Nanobody variants against a bacterial YozE SAM-like domain-containing protein

Target sequence: MNFYEWMIGKYYGKDTPRGDLAGDMKHEEEGFPKDGDRQRILDYLDGMFACDECIALFKRCWRDYEKAVPDEGK

Starting nanobody (numbered sequentially, not by an antibody scheme): QVQLVESGGGLAQAGGSLRLSCAASGRTSSLRAMAWFRQPPGKEREFVAAGSWSSDSTYYADSVKGRFTISRDNAKNTVYLQMNSLKPEDTAVYYCAAGQSRLMRLPRNYDYWGQGTQVTVSS

Backbone model:
């Protein structure tokens, strides 16, 4: 399960900052780097003018993703 | 729904200034960002500037940095684009956009669009 799928499954539709981020990611569906590692997703967010708060939120979500979905396919 | 109305476009000479306004009405409480895009004659719509509702973050296309300033008046739900040191290359239809996304660079990041206001800069 990649980060995109995990975020959508866990947070999409919730009225929370993480739910909002999941919604934004879903709206980007074809543009979002679904198979991207942490750095590729950060580079994408930078290129899309994500604010510092969004970057910090992503970093927290990525940390929780790594805990919940151990490194599969490595 | 949200409706956006641009005003302030017109004719200017190179080196001159114009100020665009975009008034938002309707269900504006969910908006996170407002932006200006422009469409030069015969070209695709391109990003100009964006600002966040919840922070002081602003973003500018490289071609307008230092010349254009985005600002807002929360009491009026209005966003402004102050355009200084105008160049003929700034000639375009300028569109106001608003959206709920934390991503602010591309047209797909915005849910609502104004009808556009023409800006023409003569040499």
């Amino acid at each position: 399960m990649n980060f995109y799928e995990w975020m959508i499954g866990k947070y999409y539709g919730k009225d929370t900052p993480r739910g909002d981020l999941a919604g934004d990611m879903k709206h980007e569906e074809e543009g979002f780097p679904k198979d991207g590692d942490r750095q590729r997703i950060l580079d994408y967010l930078d290129g899309m003018f994500a604010c510092d708060e969004c970057i910090a939120l992503f970093k927290r979500c990525w940390r929780d993703y790594e805990k919940a979905v151990p490194d599969e396919g490595k | 729904q949200v409706q956006l109305v641009e005003s302030g476009g017109g004719l200017a000479q190179a080196g001159g200034s114009l100020r665009l306004s975009c008034a938002a009405s309707g269900r504006t409480s969910s908006l996170r960002a407002m932006a200006w895009f422009r469409q030069p004659p015969g070209k695709e719509r391109e990003f100009v500037a964006a600002g966040s509702w919840s922070s002081d973050s602003t973003y500018y296309a490289d071609s307008v940095k230092g010349r254009f300033t985005i600002s807002r008046d929360n009491a009026k739900n209005t966003v402004y684009l102050q355009m200084n040191s105008l160049k003929p290359e700034d000639t375009a239809v300028y569109y106001c956009a608003a959206g709920q996304s934390r991503l602010m660079r591309l047209p797909r990041n915005y849910d609502y669009w104004g009808q556009g206001t023409q800006v023409t800069v003569s040499s």

Every structure and outcome here is a computed prediction, with no laboratory measurement behind it.

Variant 1. R102V and R108K, both in CDR3, together seem to give lower predicted affinity than the starting design. Originally, binder R102 lies against target C54 and makes a backbone hydrogen bond to D24, while binder R108 bonds through its backbone to target H27 and forms a salt bridge with E28. The variant cannot be placed reliably on the target, so its contacts are unknown and neither edit can be singled out.

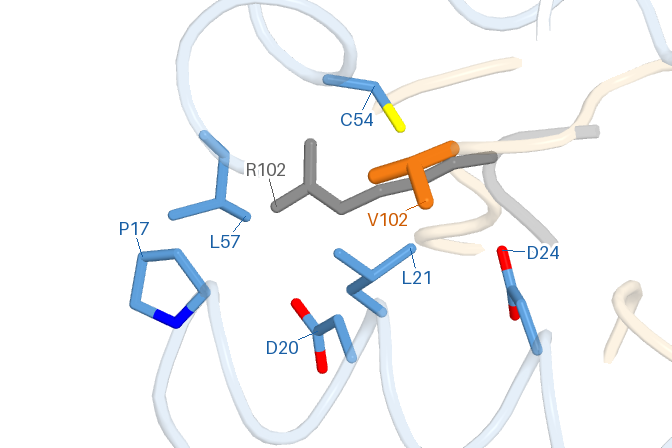
R102V near target D20, D24 and C54, with the old side chain gray, the new one orange and target residues blue. Only one of the repeated predictions is pictured each time, with dashes for its possible hydrogen bonds; the text counts only contacts that most of the models share.

Variant 2. R105Y, in CDR3, looks like a step backward in predicted binding. Tyrosine keeps arginine's main-chain hydrogen bond with target M48 and its packing against M48 and F49. Nearby, binder M104 loses its packing on target F49, while binder Y59 picks up target C51 and D52. The ring may disturb its neighbour, but these mixed changes do not clearly explain the drop.

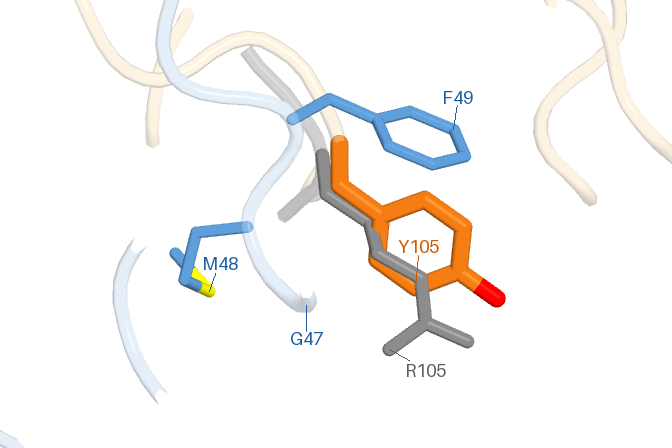
R105Y beside target G47, M48 and F49.

Variant 3. Combining R32H in CDR1 with L103P in CDR3 severely compromises predicted affinity. Binder R32 only grazes target D20, whereas L103 nestles among target E28, M48 and A50. No dependable binding arrangement emerges for the variant. Proline could shrink that hydrophobic contact and distort the loop, although the histidine may also contribute.

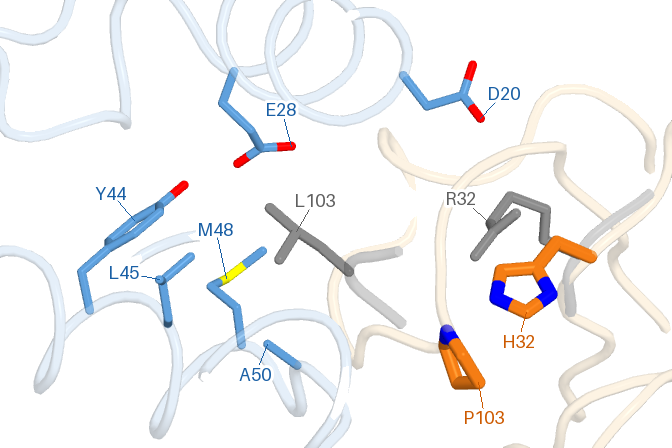
L103P and R32H laid onto the earlier design's pose, with target D20, E28, M48 and A50 among the residues drawn.

Variant 4. With S57N in CDR2, affinity is predicted to rise. Serine has no consistent contact with the target. Asparagine rests against target C51 and D52 and hydrogen bonds to both the backbone and side chain of D52, and binder R102 gains packing on C51. The longer, neutral amide probably reaches partners that serine cannot. S57N is carried forward into the running best.

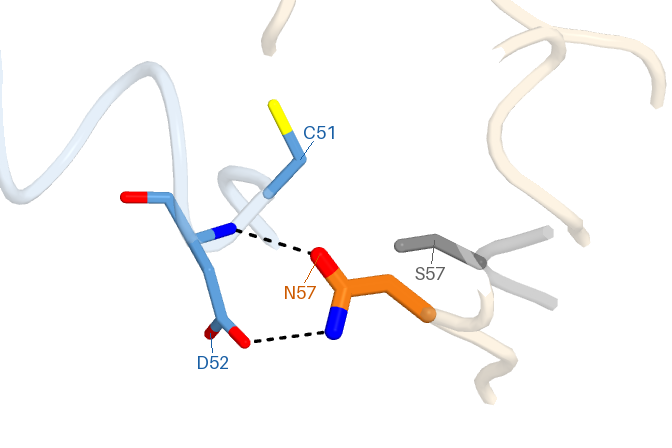
S57N beside target C51 and D52.

Variant 5. Y59Q in CDR2 and L106G in CDR3 together give far lower predicted affinity than the running best. Binder Y59 lies against target F49 and hydrogen bonds to the A50 backbone, and binder L106 covers target M48. The variant has no trustworthy placement. Removing an aromatic ring and a leucine side chain plausibly strips cover from this hydrophobic patch, but their shares cannot be separated.

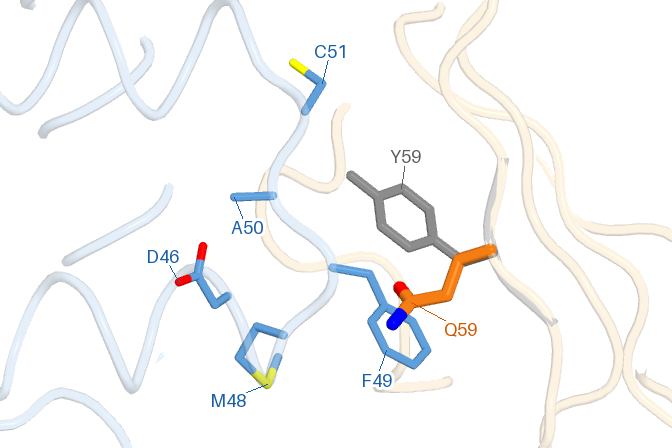
Y59Q laid onto the earlier design's pose, near target M48, F49 and A50.

Variant 6. S101D, in CDR3, looks like a wash for predicted binding, though the binder shifts on the target. Serine just brushes target D24. Aspartate gains packing and a main-chain hydrogen bond with target C51, but sits near the like charge of E53. Binder R102 gains packing on target D20 and a salt bridge to D24, binder R32 trades its salt bridge with target D20 for one with E53, and binder N57 loses target C51 and the D52 backbone. Gains and losses appear to cancel, and the edit is not kept.

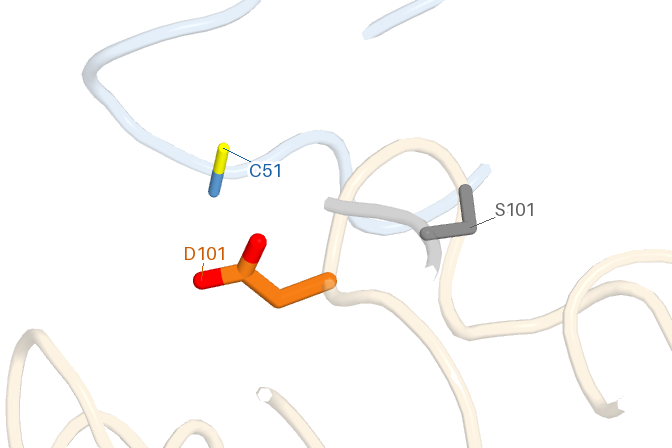
S101D near target C51, with the old binder laid onto the new pose.

Variant 7. N109H, in CDR3, greatly boosts predicted affinity. Asparagine hydrogen bonds to target E28, and histidine keeps that bond while also packing against target M48. Binder R108 gains a hydrogen bond to target Y44 as well. The compact, polar imidazole ring seems well suited to a spot between a carboxylate and a hydrophobic side chain. N109H joins S57N in the running best.

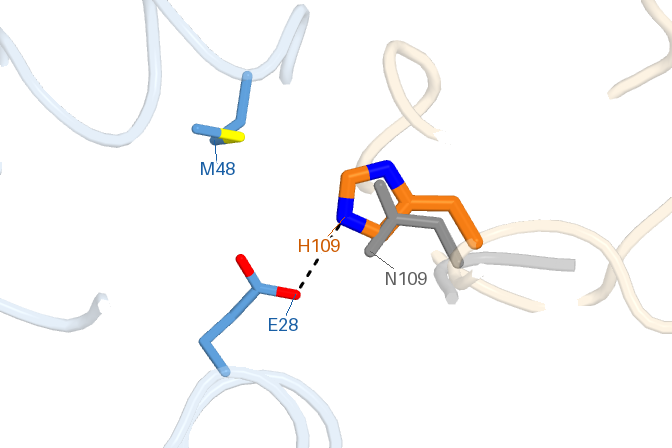
N109H beside target E28 and M48.

Variant 8. Should the binder carry S52D in CDR2, its affinity is expected to fall sharply. Both serine and aspartate make only glancing contact with target C51, so the changes lie elsewhere. Binder S54 loses its hydrogen bond to target E53, and binder N57 loses its hold on target C51 and the backbone of target D52. A new salt bridge from binder R102 to target D24 does not compensate. The added negative charge may push CDR2 away from the target's acidic D52 and E53.

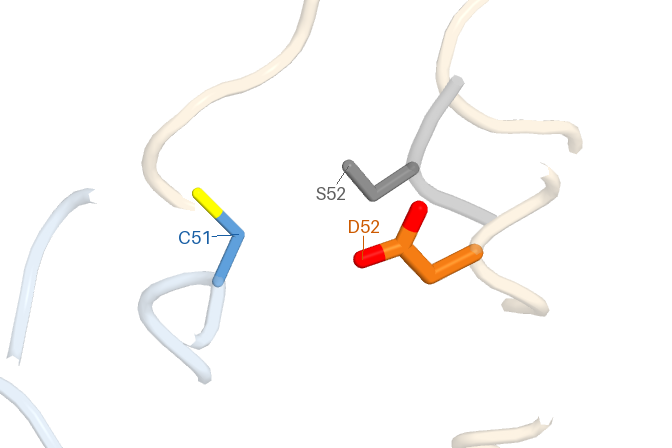
S52D near target C51.

Variant 9. Y59F in CDR2 and R102Y in CDR3 together seem to raise predicted affinity. Binder F59 stays against target F49 but, lacking the hydroxyl, drops the hydrogen bond to A50. Binder Y102 gives up arginine's salt bridge with target D20 and packing on C51, keeps the backbone bonds to D24 and C51, and lies against D20, L21, C54 and L57. Binder R32, S101 and R108 also gain contacts with target D20, D24 and H27, respectively. The ring's reach to the leucines is a plausible benefit, but neither edit is isolated. Both enter the running best.

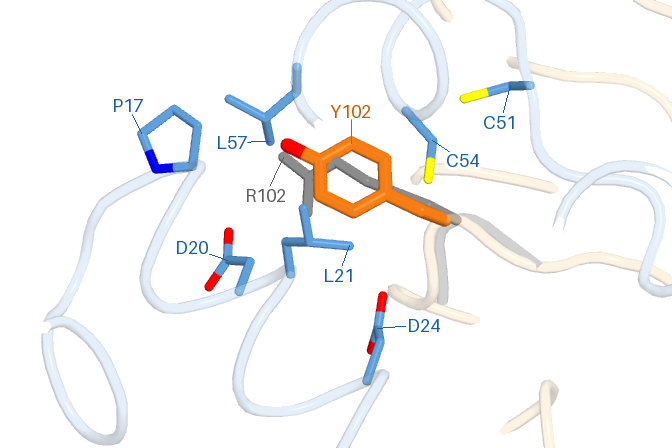
R102Y among target D20, L21, D24, C51, C54 and L57.

Variant 10. R32K, in CDR1, looks about even with the running best in predicted binding. Lysine preserves arginine's salt bridge with target D20 but loses its packing against that residue. The positive charge seems to supply most of what this position offers. R32 stays.

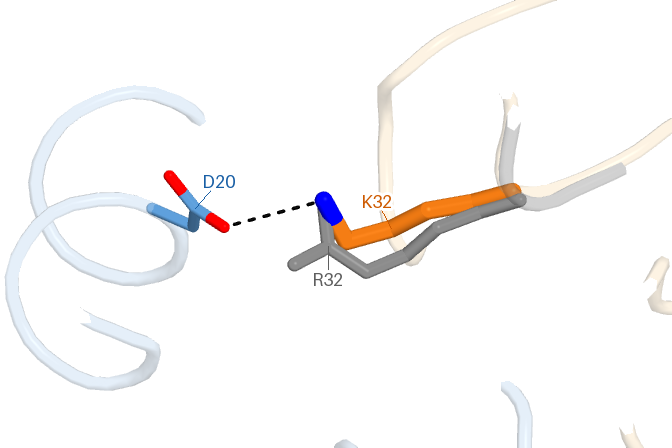
R32K beside target D20.

Variant 11. R108Y, in CDR3, leaves predicted affinity essentially intact. Arginine packs against target H27, bonds to it through the backbone and forms a salt bridge with E28. Tyrosine lies against both residues and hydrogen bonds to E28, giving up the salt bridge and the backbone bond. Binder S101 also loses its bond to target D24. Ring packing and a neutral hydrogen bond apparently stand in for the charge pair, but R108 stays.

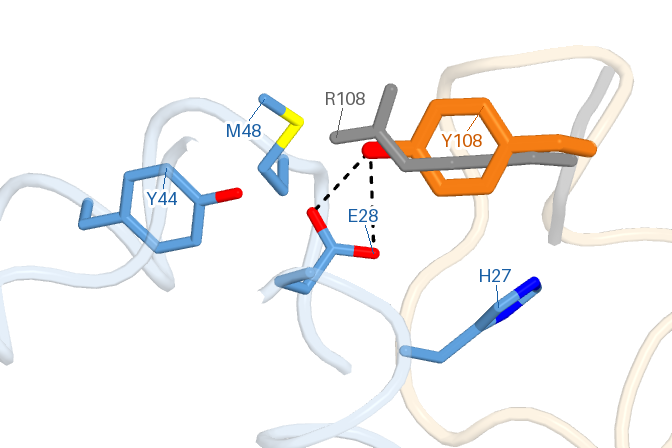
R108Y near target H27, E28, Y44 and M48.

Variant 12. With R108K alone, affinity is predicted to hold steady. Lysine loses the salt bridge with target E28 but keeps the backbone bond to H27, packs against both residues and hydrogen bonds to their backbones. This tolerance hints that R102V was the liability in variant 1, although the binder has changed since then. The running best keeps R108.

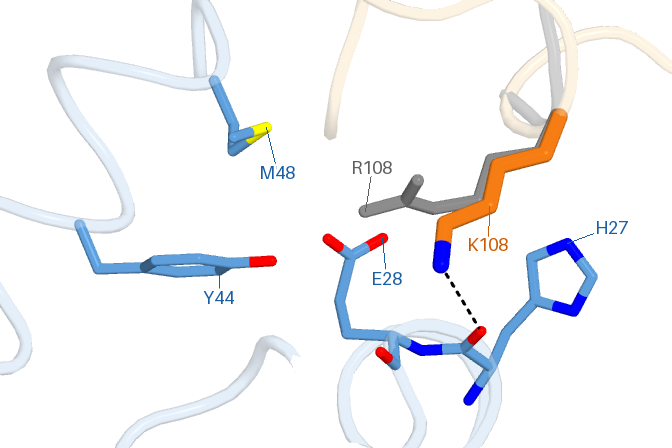
R108K near target H27, E28, Y44 and M48.

Variant 13. R32L in CDR1 with H109Y in CDR3 gives much lower predicted affinity than the running best. Binder L32 loses the salt bridge and all consistent contact with target D20. Binder Y109 still hydrogen bonds to target E28, but packs against E28 instead of M48, and binder R108 lets go of target H27. The missing charge, a ring too large for its spot, or both could be responsible.

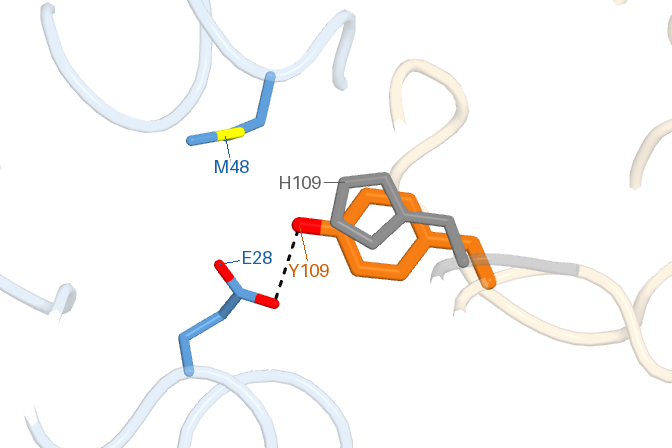
H109Y beside target E28 and M48.

Variant 14. Y102T, in CDR3, looks like a setback for predicted binding. Threonine keeps the backbone bonds to target D24 and C51, packs against C51 and C54, and adds a hydrogen bond to D24. However, it loses tyrosine's packing on D20, L21 and L57. Binder S101 also loses its bond to target D24, and binder R108 its packing on H27. A short, branched side chain probably leaves too much of this surface uncovered, which would also fit the valine in variant 1.

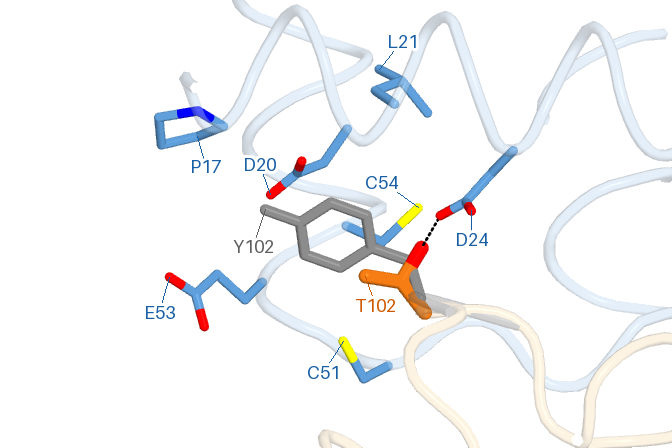
Y102T near target D20, L21, D24, C51 and C54.

Variant 15. S101K, in CDR3, has little effect on predicted affinity. Serine's hydrogen bond to target D24 gives way to lysine packing along D24 and H27, with no salt bridge, and binder R32 loses its packing on target D20. Since aspartate was also neutral in an earlier design, this position seems indifferent to charge. S101 stays.

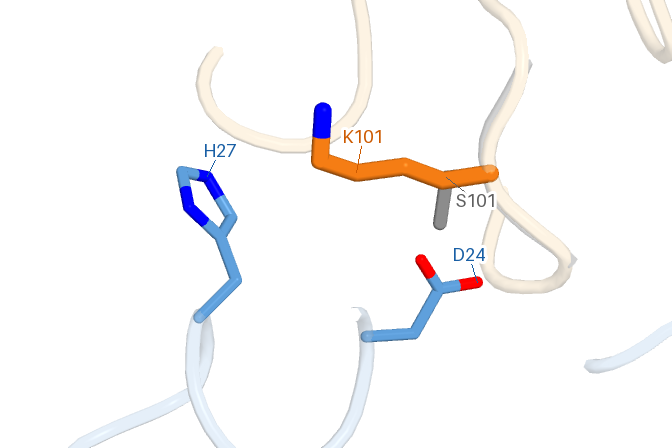
S101K beside target D24 and H27.

Variant 16. Should the binder carry M104L in CDR3, its affinity is expected to stay about level. Leucine keeps the main-chain hydrogen bonds with target M48 and F49 but loses methionine's packing on F49 and C51. Binder S101 also drops its bond to target D24. The backbone pairing appears to matter more here than the exact hydrophobic side chain. M104 stays.

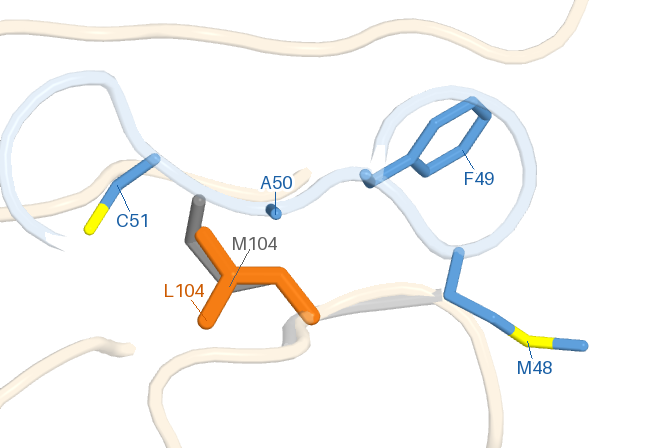
M104L along target M48, F49, A50 and C51.

Variant 17. S54V, in CDR2, seems to match the running best in predicted affinity. Serine hydrogen bonds to target E53, whereas valine packs against it, and neighbouring binder S55 gains a hydrogen bond to the E53 backbone. One modest polar contact apparently replaces another, and the edit is not kept.

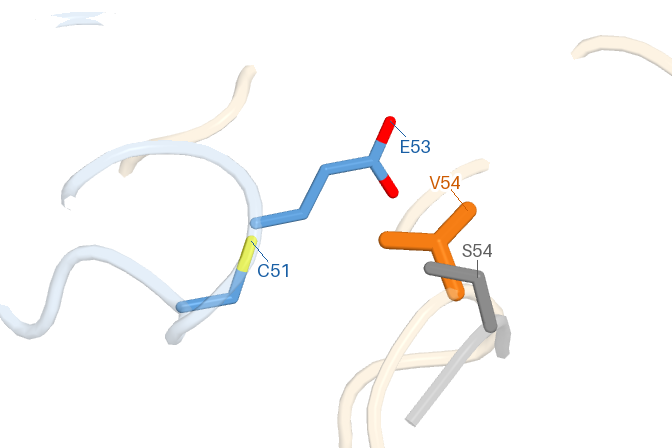
S54V near target C51 and E53.

Variant 18. L103N, in CDR3, looks like a large step backward in predicted binding. Leucine fits against target E28, M48 and A50, while asparagine retains only M48. Hydrogen bonds also disappear from binder S54 to target E53, from binder R105 to the target G47 backbone, and from the binder R108 backbone to target H27. A polar amide probably fills this largely hydrophobic spot poorly and loosens the surrounding interface. Losing the leucine could explain variant 3 as well.

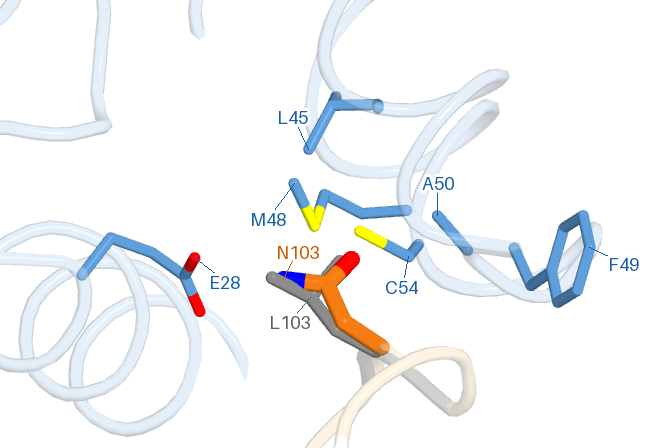
L103N among target E28, L45, M48, F49, A50 and C54.

The best design overall is variant 9, which carries S57N, Y59F, R102Y and N109H. Its interface is modelled with confidence, and it is predicted to bind far better than the starting nanobody.

Final sequence: QVQLVESGGGLAQAGGSLRLSCAASGRTSSLRAMAWFRQPPGKEREFVAAGSWSSDNTFYADSVKGRFTISRDNAKNTVYLQMNSLKPEDTAVYYCAAGQSYLMRLPRHYDYWGQGTQVTVSS

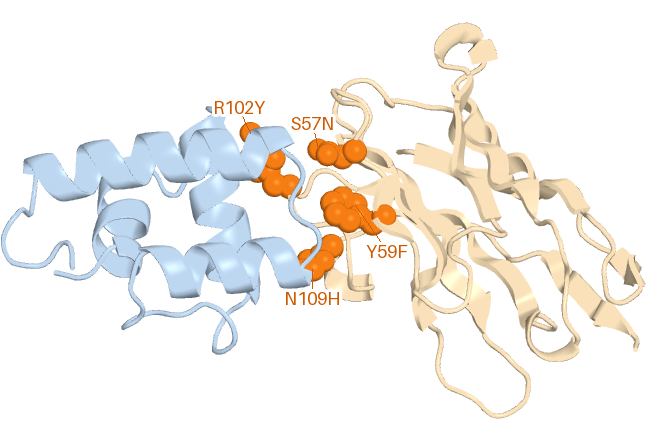
The final complex, with the target pale blue, the binder pale orange and the side chains that differ from the start as orange spheres.

Against this target, the predictions favor a binder that covers the hydrophobic stretch from M48 to C51 and meets the surrounding acidic residues with polar groups. CDR3 carries most of the interface. The favored side chains are a large aromatic at binder position 102, reaching target L21, C54 and L57, a hydrophobic leucine at 103, and histidine at 109, touching both target E28 and M48. Binder positions 104 and 105 pair with the target's backbone, with methionine or leucine accepted at 104 and arginine preferred to tyrosine at 105. Binder F47 and F59 against target F49, and binder L106 against M48, complete the hydrophobic cover, though none is tested alone.

At the edges, the predictions favor asparagine at binder position 57 for hydrogen bonding to target D52, and a positive side chain at 32 appears to suit target D20. Binder positions 54, 101 and 108 accept the substitutions tried singly without clear gain. The predictions argue against a short side chain at binder position 102, a polar one at 103 and a negative charge at 52. They also disfavor the pairs R32H with L103P, Y59Q with L106G, and R32L with H109Y, where the cost of each individual edit remains unknown.